Q: The target is an HTH iclR-type domain-containing protein from Asticcacaulis.

Target sequence: MIKDTDVQTKSVSGSQTLVRGLMIVEAVASGLVTLNDIAERAGLARSTAYRLASTLVEQGYLSVAPRDAGGGGYRLGDKFLRLSQQANGANG

Starting minibinder: MSEAEVERRARRLVERALRFLRDVLGEESVREELRDPSRRRFLERVARRVARSERPEEKERLLYKAALDVFAGGGRPRPVEEKVRRALA

Predicted starting complex, target first:
């Protein structure tokens, strides 16, 4: 709606998806590997955590793999390293 | 490739998918989903498609994603199977 509380307060509400995605990344970075543990830490329903985690996997911020591929469950994806390298290469 | 070889590969793929699901969702969650025998049959159908494909090791990830879509994401088996079929085309 047009009320500023709706726009900027909705932006705070609408920014909740971003906050939730970052909470998922942080949960994984802290060592949580199962969807249920990640969802619990982030305060999310499992299906909501699954959808957000799936987007993060598609974008390279998470990966999910079987145990034979270096550990079961969720892990941080390579995107963080690549972005850090891009920033450092631009400075070099 | 013979049908016997496809079935043997598919069985191995299903066991790998179940292990993956247990790693991601936990053993109790997977056990609960498997109370519906159509869940295992879904995995078997997708695994057979992957086993028949060229370079099935590279396509194994499609099975894992399909498994999570149904077991964790509430996806319906038929639409998810169609997505796999199209991705293998």
């Amino acid at each position: 709606m047009i009320k500023d509380t709706d726009v900027q307060t909705k932006s705070v509400s609408g920014s909740q998806t971003l906050v939730r995605g970052l909470m998922i990344v942080e949960a994984v970075a802290s060592g949580l590997v199962t969807l249920n543990d990640i969802a619990e830490r982030a305060g999310l329903a499992r299906s909501t955590a699954y959808r957000l985690a799936s987007t993060l996997v598609e974008q390279g911020y998470l990966s999910v793999a079987p145990r034979d591929a270096g550990g079961g469950g969720y892990r941080l994806g390579d995107k963080f390293l690549r972005l850090s390298q891009q920033a450092n290469g631009a400075n070099g | 490739m013979s049908e016997a070889e496809v079935e043997r590969r598919a069985r191995r793929l299903v066991e790998r998918a179940l292990r993956f699901l247990r790693d991601v969702l936990g053993e109790e969650s997977v056990r609960e989903e498997l109370r519906d025998p159509s869940r295992r049959r879904f995995l078997e159908r997708v695994a057979r498609r992957v086993a028949r494909s060229e370079r099935p090791e590279e396509k194994e990830r499609l099975l894992y994603k399909a498994a999570l879509d149904v077991f964790a994401g509430g996806g319906r088996p038929r639409p998810v199977e169609e997505k796999v079929r199209r991705a293998l085309a």

A: All structures and binding effects here are computed predictions, untested by experiment.

Q: What happens on changing the binder's aspartate 69 to phenylalanine?

A: Predicted affinity falls. Asp69, in helix 4, hydrogen-bonds to target Tyr50 through both side chain and backbone. Phenylalanine only rests against that ring, and binder Ala72 loses its contact with it, suggesting that aromatic packing cannot replace those bonds.

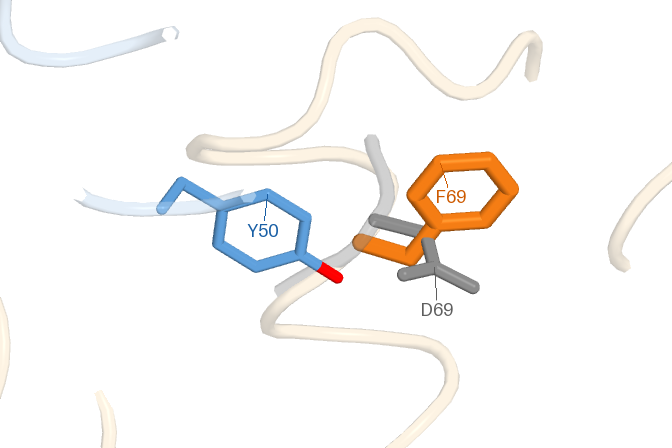
Aspartate 69 to phenylalanine, with the old side chain in gray, the new in orange and target Tyr50 in blue. Dashes in these pictures mark polar contacts in a single prediction; the description keeps to bonds found in a majority of the models.

Q: And arginine 16 to lysine?

A: Predicted binding is essentially unchanged. Arg16, in helix 1, only grazes target Asp68, and lysine keeps the charge without a lasting contact. Arginine stays.

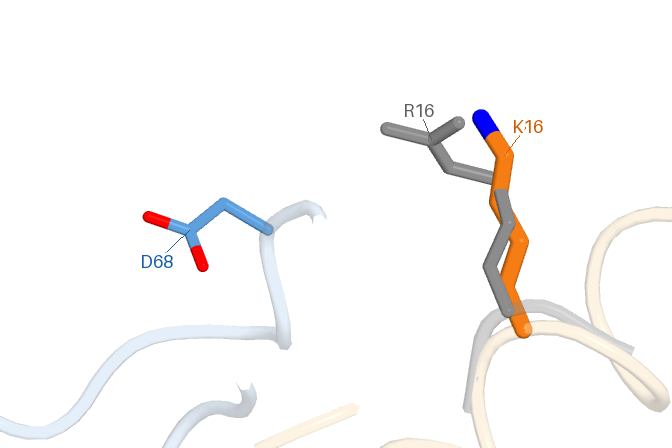
Arginine 16 to lysine, beside target Asp68.

Q: What about arginine 19 to proline?

A: The modelled interface is about as good as before. A faint contact from helix 1 to target Asp68 disappears. Proline often disrupts helices, but no clear penalty shows here. The change is not kept.

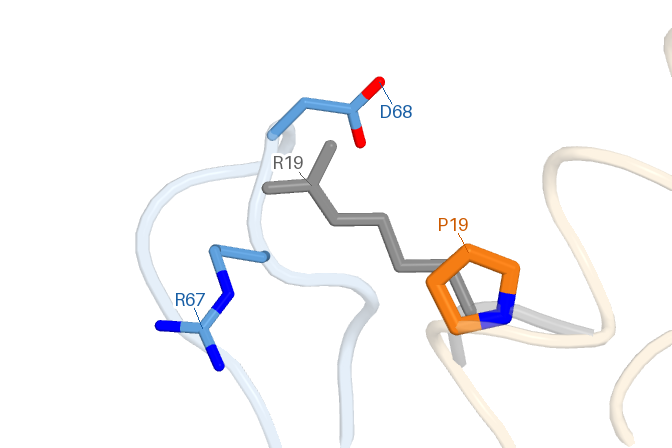
Arginine 19 to proline, with target Arg67 and Asp68.

Q: How does phenylalanine 20 to glutamate fare?

A: It is expected to reduce affinity. Phe20, in helix 1, lies against target Val64, Ala65 and Pro66. Glutamate instead forms a salt bridge with target Arg67. Binder Leu25 gains contact with target Arg46, while binder Tyr64 leaves Pro66. The new contacts apparently cannot make up for uncovering a nonpolar patch.

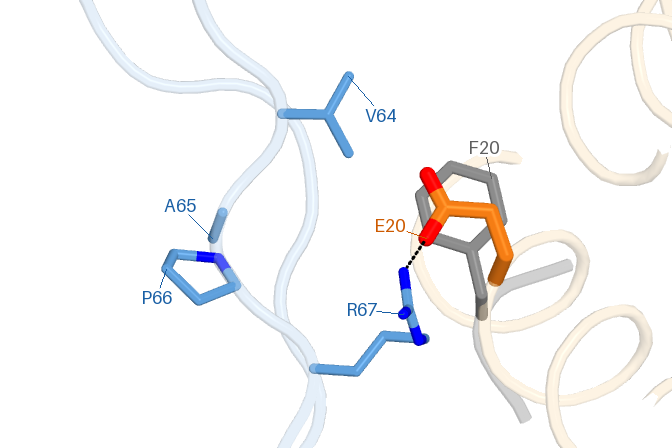
Phenylalanine 20 to glutamate, with target Val64, Ala65, Pro66 and Arg67.

Q: What if a mutant combines aspartate 23 to phenylalanine with glutamate 33 to arginine?

A: It is far less likely to bind, by the model. Asp23, in helix 1, bonds to target Arg67 through a salt bridge and a hydrogen bond to its backbone, and touches target Gly72. Glu33, in helix 2, skims target Arg46. The mutant cannot be placed reliably, so its contacts are unknown. Removing acids near arginines may hurt, but neither change can be blamed alone.

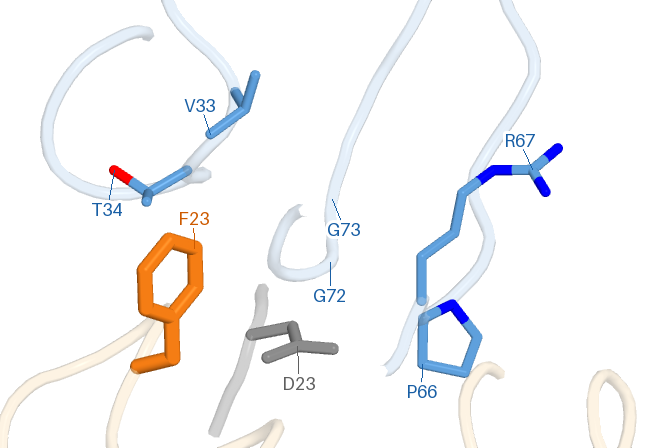
Aspartate 23 to phenylalanine, among target residues including Pro66, Arg67 and Gly72.

Q: And glycine 75 to tyrosine together with arginine 76 to aspartate?

A: Predicted affinity rises, and this mutant replaces the starting sequence as the working design. Neither original loop residue holds a contact with the target. Tyr75 now brushes target Arg51, while Asp76 stays free. So light a touch hardly explains the gain, which belongs to the pair.

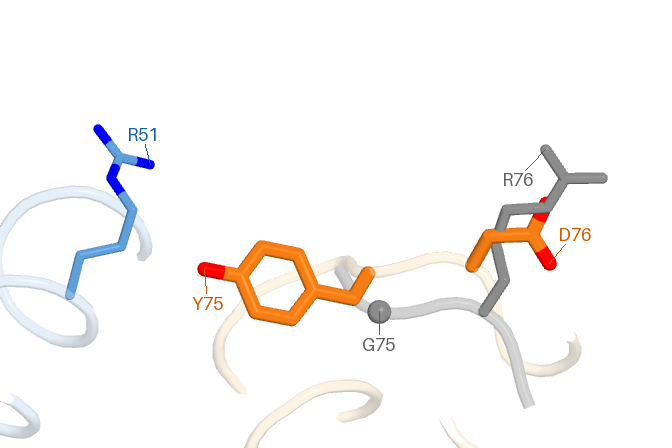
Glycine 75 to tyrosine and arginine 76 to aspartate, with target Arg51.

Q: What does arginine 19 to methionine do?

A: Predicted affinity holds roughly level. Neither side chain engages the target consistently, which fits this position's tolerance of proline. The working design keeps arginine.

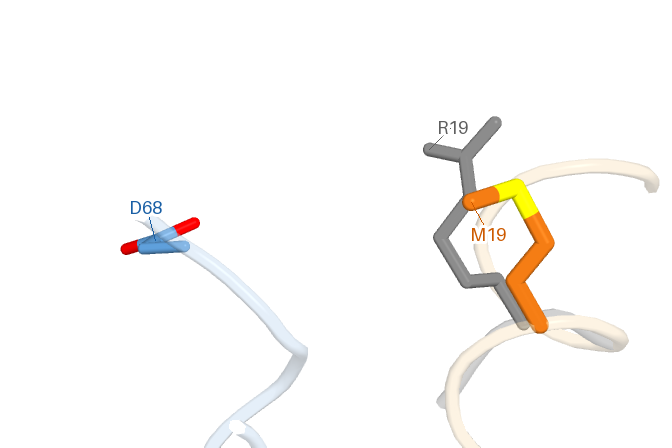
Arginine 19 to methionine, with target Asp68.

Q: How about phenylalanine 20 to asparagine?

A: The modelled interface deteriorates. Where the ring covers target Val64, Ala65 and Pro66, asparagine scarcely reaches them. It is probably too small and polar for this surface.

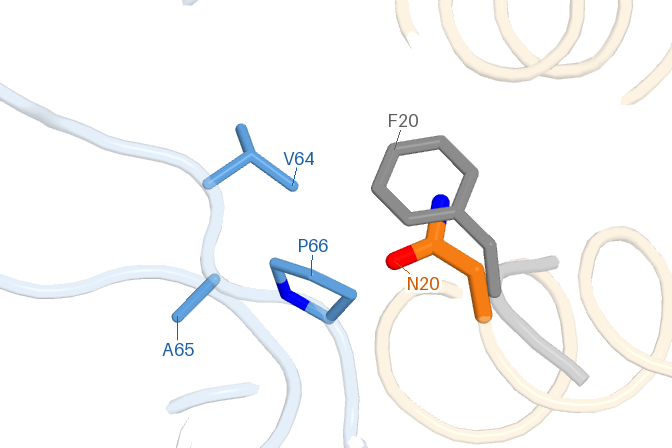
Phenylalanine 20 to asparagine, with target Val64, Ala65 and Pro66.

Q: What comes of aspartate 23 to alanine plus glycine 73 to threonine?

A: Predicted binding is reduced. Ala23 still touches target Gly72 but gives up the bonds to target Arg67. In helix 4, Thr73 settles against target Tyr50, where glycine only skims that residue and Ser47. Binder Ser29 also loses its hydrogen bond to target Asn36, and binder Glu33 its salt bridge to target Arg46. The lost polar contacts are a plausible cause, though the changes cannot be separated.

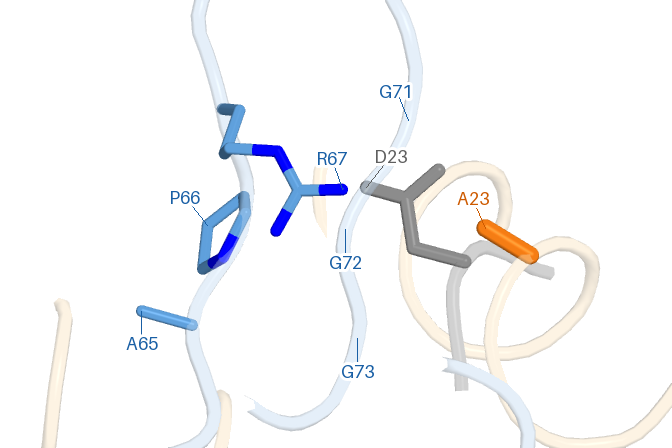
Aspartate 23 to alanine, among target residues including Pro66, Arg67 and Gly72.

Q: And serine 29 to threonine with arginine 85 to glutamate?

A: Expected affinity stays about the same, and neither change is kept. Threonine, also bearing a hydroxyl, preserves the hydrogen bond from helix 2 to target Asn36. Position 85, in helix 5, has no lasting target contact either way. Binder Asp23 loses its bond to the backbone of target Arg67, without evident net cost.

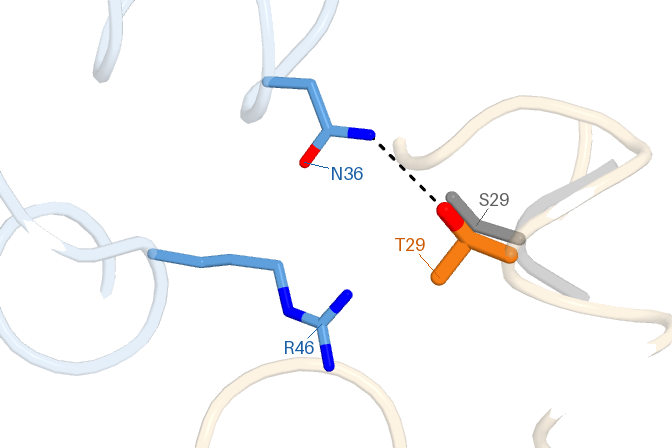
Serine 29 to threonine, with target Asn36 and Arg46.

Q: What about aspartate 69 to tryptophan?

A: Predicted affinity falls sharply. No dependable bound arrangement emerges, so the new contacts are unknown. Tryptophan presumably cannot reproduce aspartate's hydrogen bonding to target Tyr50, and its bulk may be hard to accommodate.

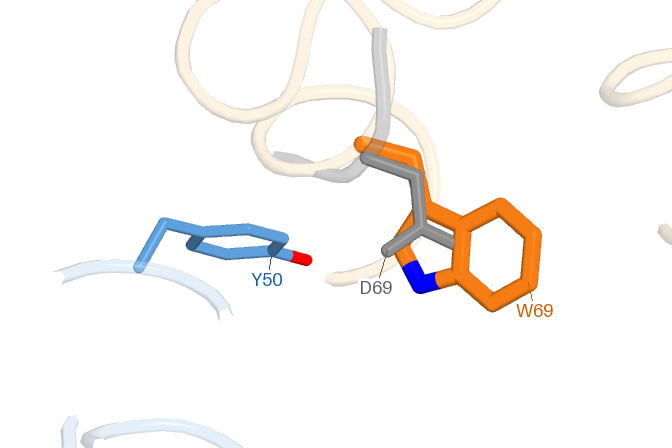
Aspartate 69 to tryptophan, with target Tyr50.

Q: How does the binder's tyrosine 64 to phenylalanine turn out?

A: The modelled interface improves, and Phe64 joins the working design. Tyr64, in helix 4, touches target Pro66 in the starting design but no longer does so consistently. Phenylalanine restores that packing, perhaps because a ring without a hydroxyl better suits the nonpolar proline. Target Arg51 also gains a hydrogen bond from the backbone of binder Gly73 and closer contact with binder Tyr75.

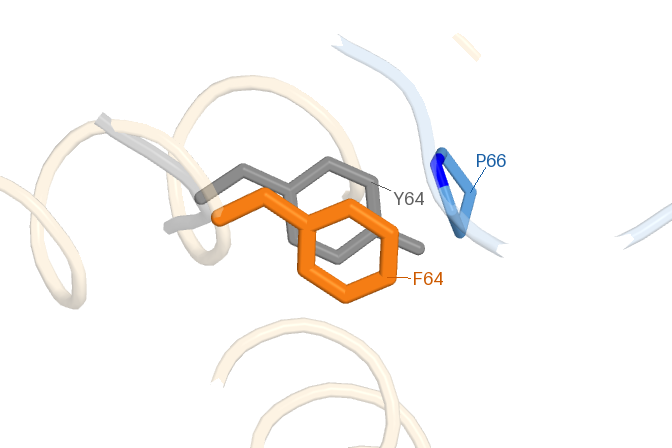
Tyrosine 64 to phenylalanine, beside target Pro66.

Q: And aspartate 23 to glutamate?

A: This is expected to enhance affinity, and it is carried forward. Glu23 retains the hydrogen bond to the backbone of target Arg67 and the contact with target Gly72. It now lies against Arg67 in place of the salt bridge. The extra methylene may give a snugger fit along this loop.

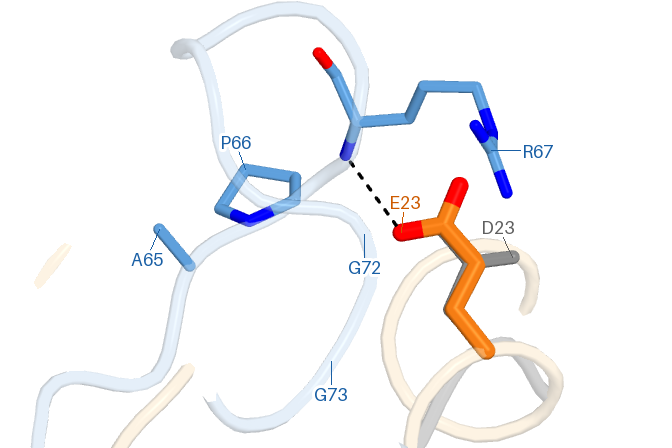
Aspartate 23 to glutamate, among target residues including Pro66, Arg67 and Gly72.

Q: What does the binder's alanine 72 to serine do?

A: By the model, this mutant is less likely to bind. Both residues sit in helix 4 against target Tyr50, so the contacts do not explain the loss. A hydroxyl may be unwelcome there, or serine may support the helix less well.

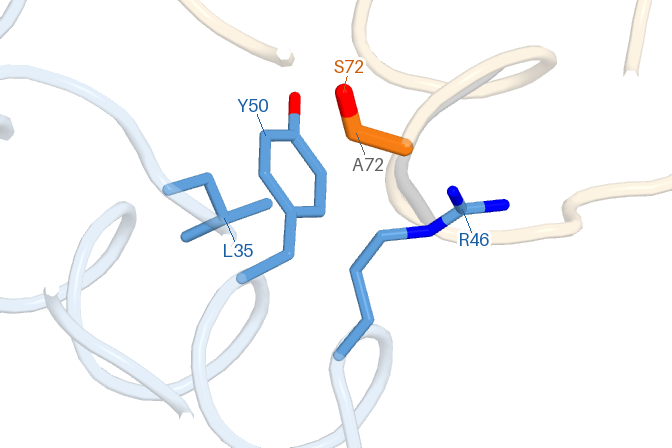
Alanine 72 to serine, with target Leu35, Arg46 and Tyr50.

Q: What about serine 29 to threonine alone?

A: Predicted binding is practically unchanged. Either residue hydrogen-bonds to target Asn36, and the added methyl seems to contribute little. Serine stays.

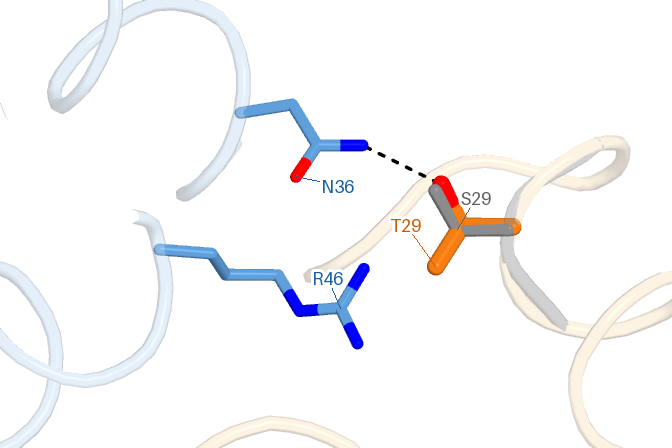
Serine 29 to threonine, beside target Asn36 and Arg46.

Q: And lysine 65 to leucine?

A: Predicted affinity falls. Lys65, in helix 4, grazes target Tyr50. Leucine lightly touches both Tyr50 and target Val64, and binder Arg61 gains a hydrogen bond to the Val64 backbone. These contacts leave the decline unexplained.

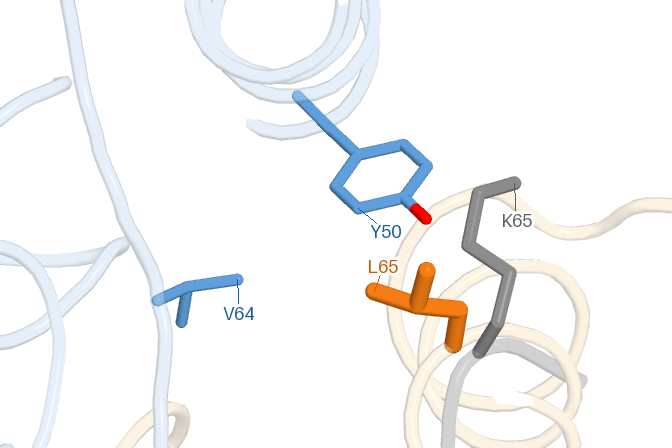
Lysine 65 to leucine, with target Tyr50 and Val64.

Q: How does phenylalanine 20 to leucine fare?

A: It is expected to reduce affinity. Leucine still meets target Val64, Ala65 and Pro66, and binder Arg19 now touches Pro66. However, binder Glu23 loses its hold on target Arg67, and the backbone of binder Leu25 no longer bonds to target Asn36. The larger, flat ring may help seat its neighbours.

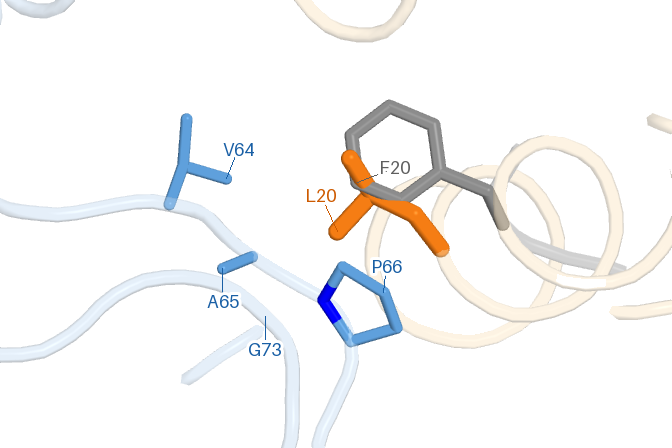
Phenylalanine 20 to leucine, with target Val64, Ala65, Pro66 and Gly73.

Q: What happens with aspartate 69 to threonine?

A: The modelled interface deteriorates greatly. Threonine makes only glancing contact with target Tyr50, without aspartate's hydrogen bonds. Binder Leu68 comes away from Tyr50 and binder Tyr75 from target Arg51, although binder Glu23 gains contact with target Pro66. Since a small polar residue fares poorly as well as the aromatics, aspartate's particular bonding geometry probably matters.

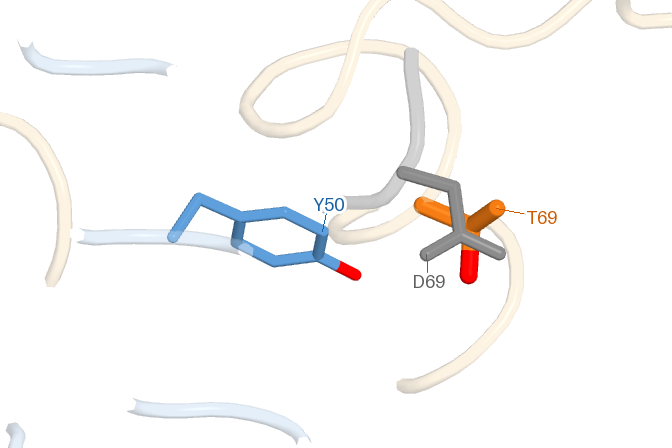
Aspartate 69 to threonine, beside target Tyr50.

Q: Which design comes out best overall?

A: The one combining tyrosine 64 to phenylalanine, aspartate 23 to glutamate, glycine 75 to tyrosine and arginine 76 to aspartate. Its predicted binding is greatly improved over the start, and its interface is modelled with confidence.

Its sequence: MSEAEVERRARRLVERALRFLREVLGEESVREELRDPSRRRFLERVARRVARSERPEEKERLLFKAALDVFAGGYDPRPVEEKVRRALA

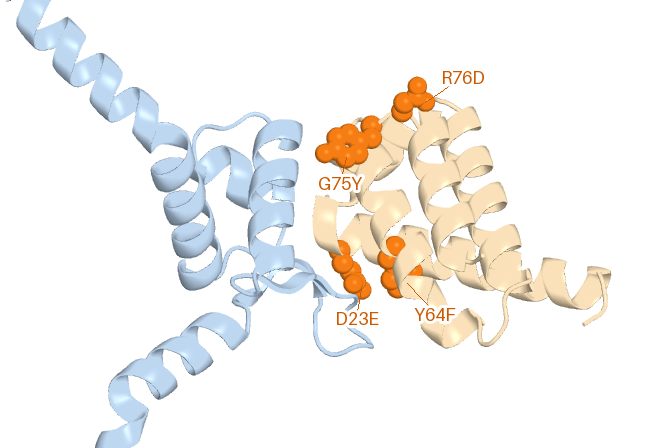
The final complex, with the target in pale blue, the binder in pale orange and side chains that differ from the start as orange spheres.

Q: What does this target want from a binder?

A: The predictions favor nonpolar rings over target Val64, Ala65 and Pro66, supplied by binder Phe20 and, at Pro66, Phe64. They favor an acid at binder position 23, preferably glutamate, beside target Arg67. Around target Tyr50, they favor hydrogen bonds from binder Asp69, with nonpolar Leu68 and Ala72 alongside. The binder's Tyr75 and Asp76 are favored as a pair, with the tyrosine against target Arg51.

Binder Val24 and Leu25 add packing and backbone bonds around target Leu35, Asn36 and Tyr74, though neither is varied. Binder Arg16 and Glu33 form salt bridges with target Asp68 and Arg46 respectively, of uncertain individual worth. Binder position 29 accepts serine or threonine for bonding to Asn36, and position 19 appears tolerant.

The predictions argue against replacing the binder's Asp69 above all, and against a smaller or polar residue at 20, serine at 72 or leucine at 65.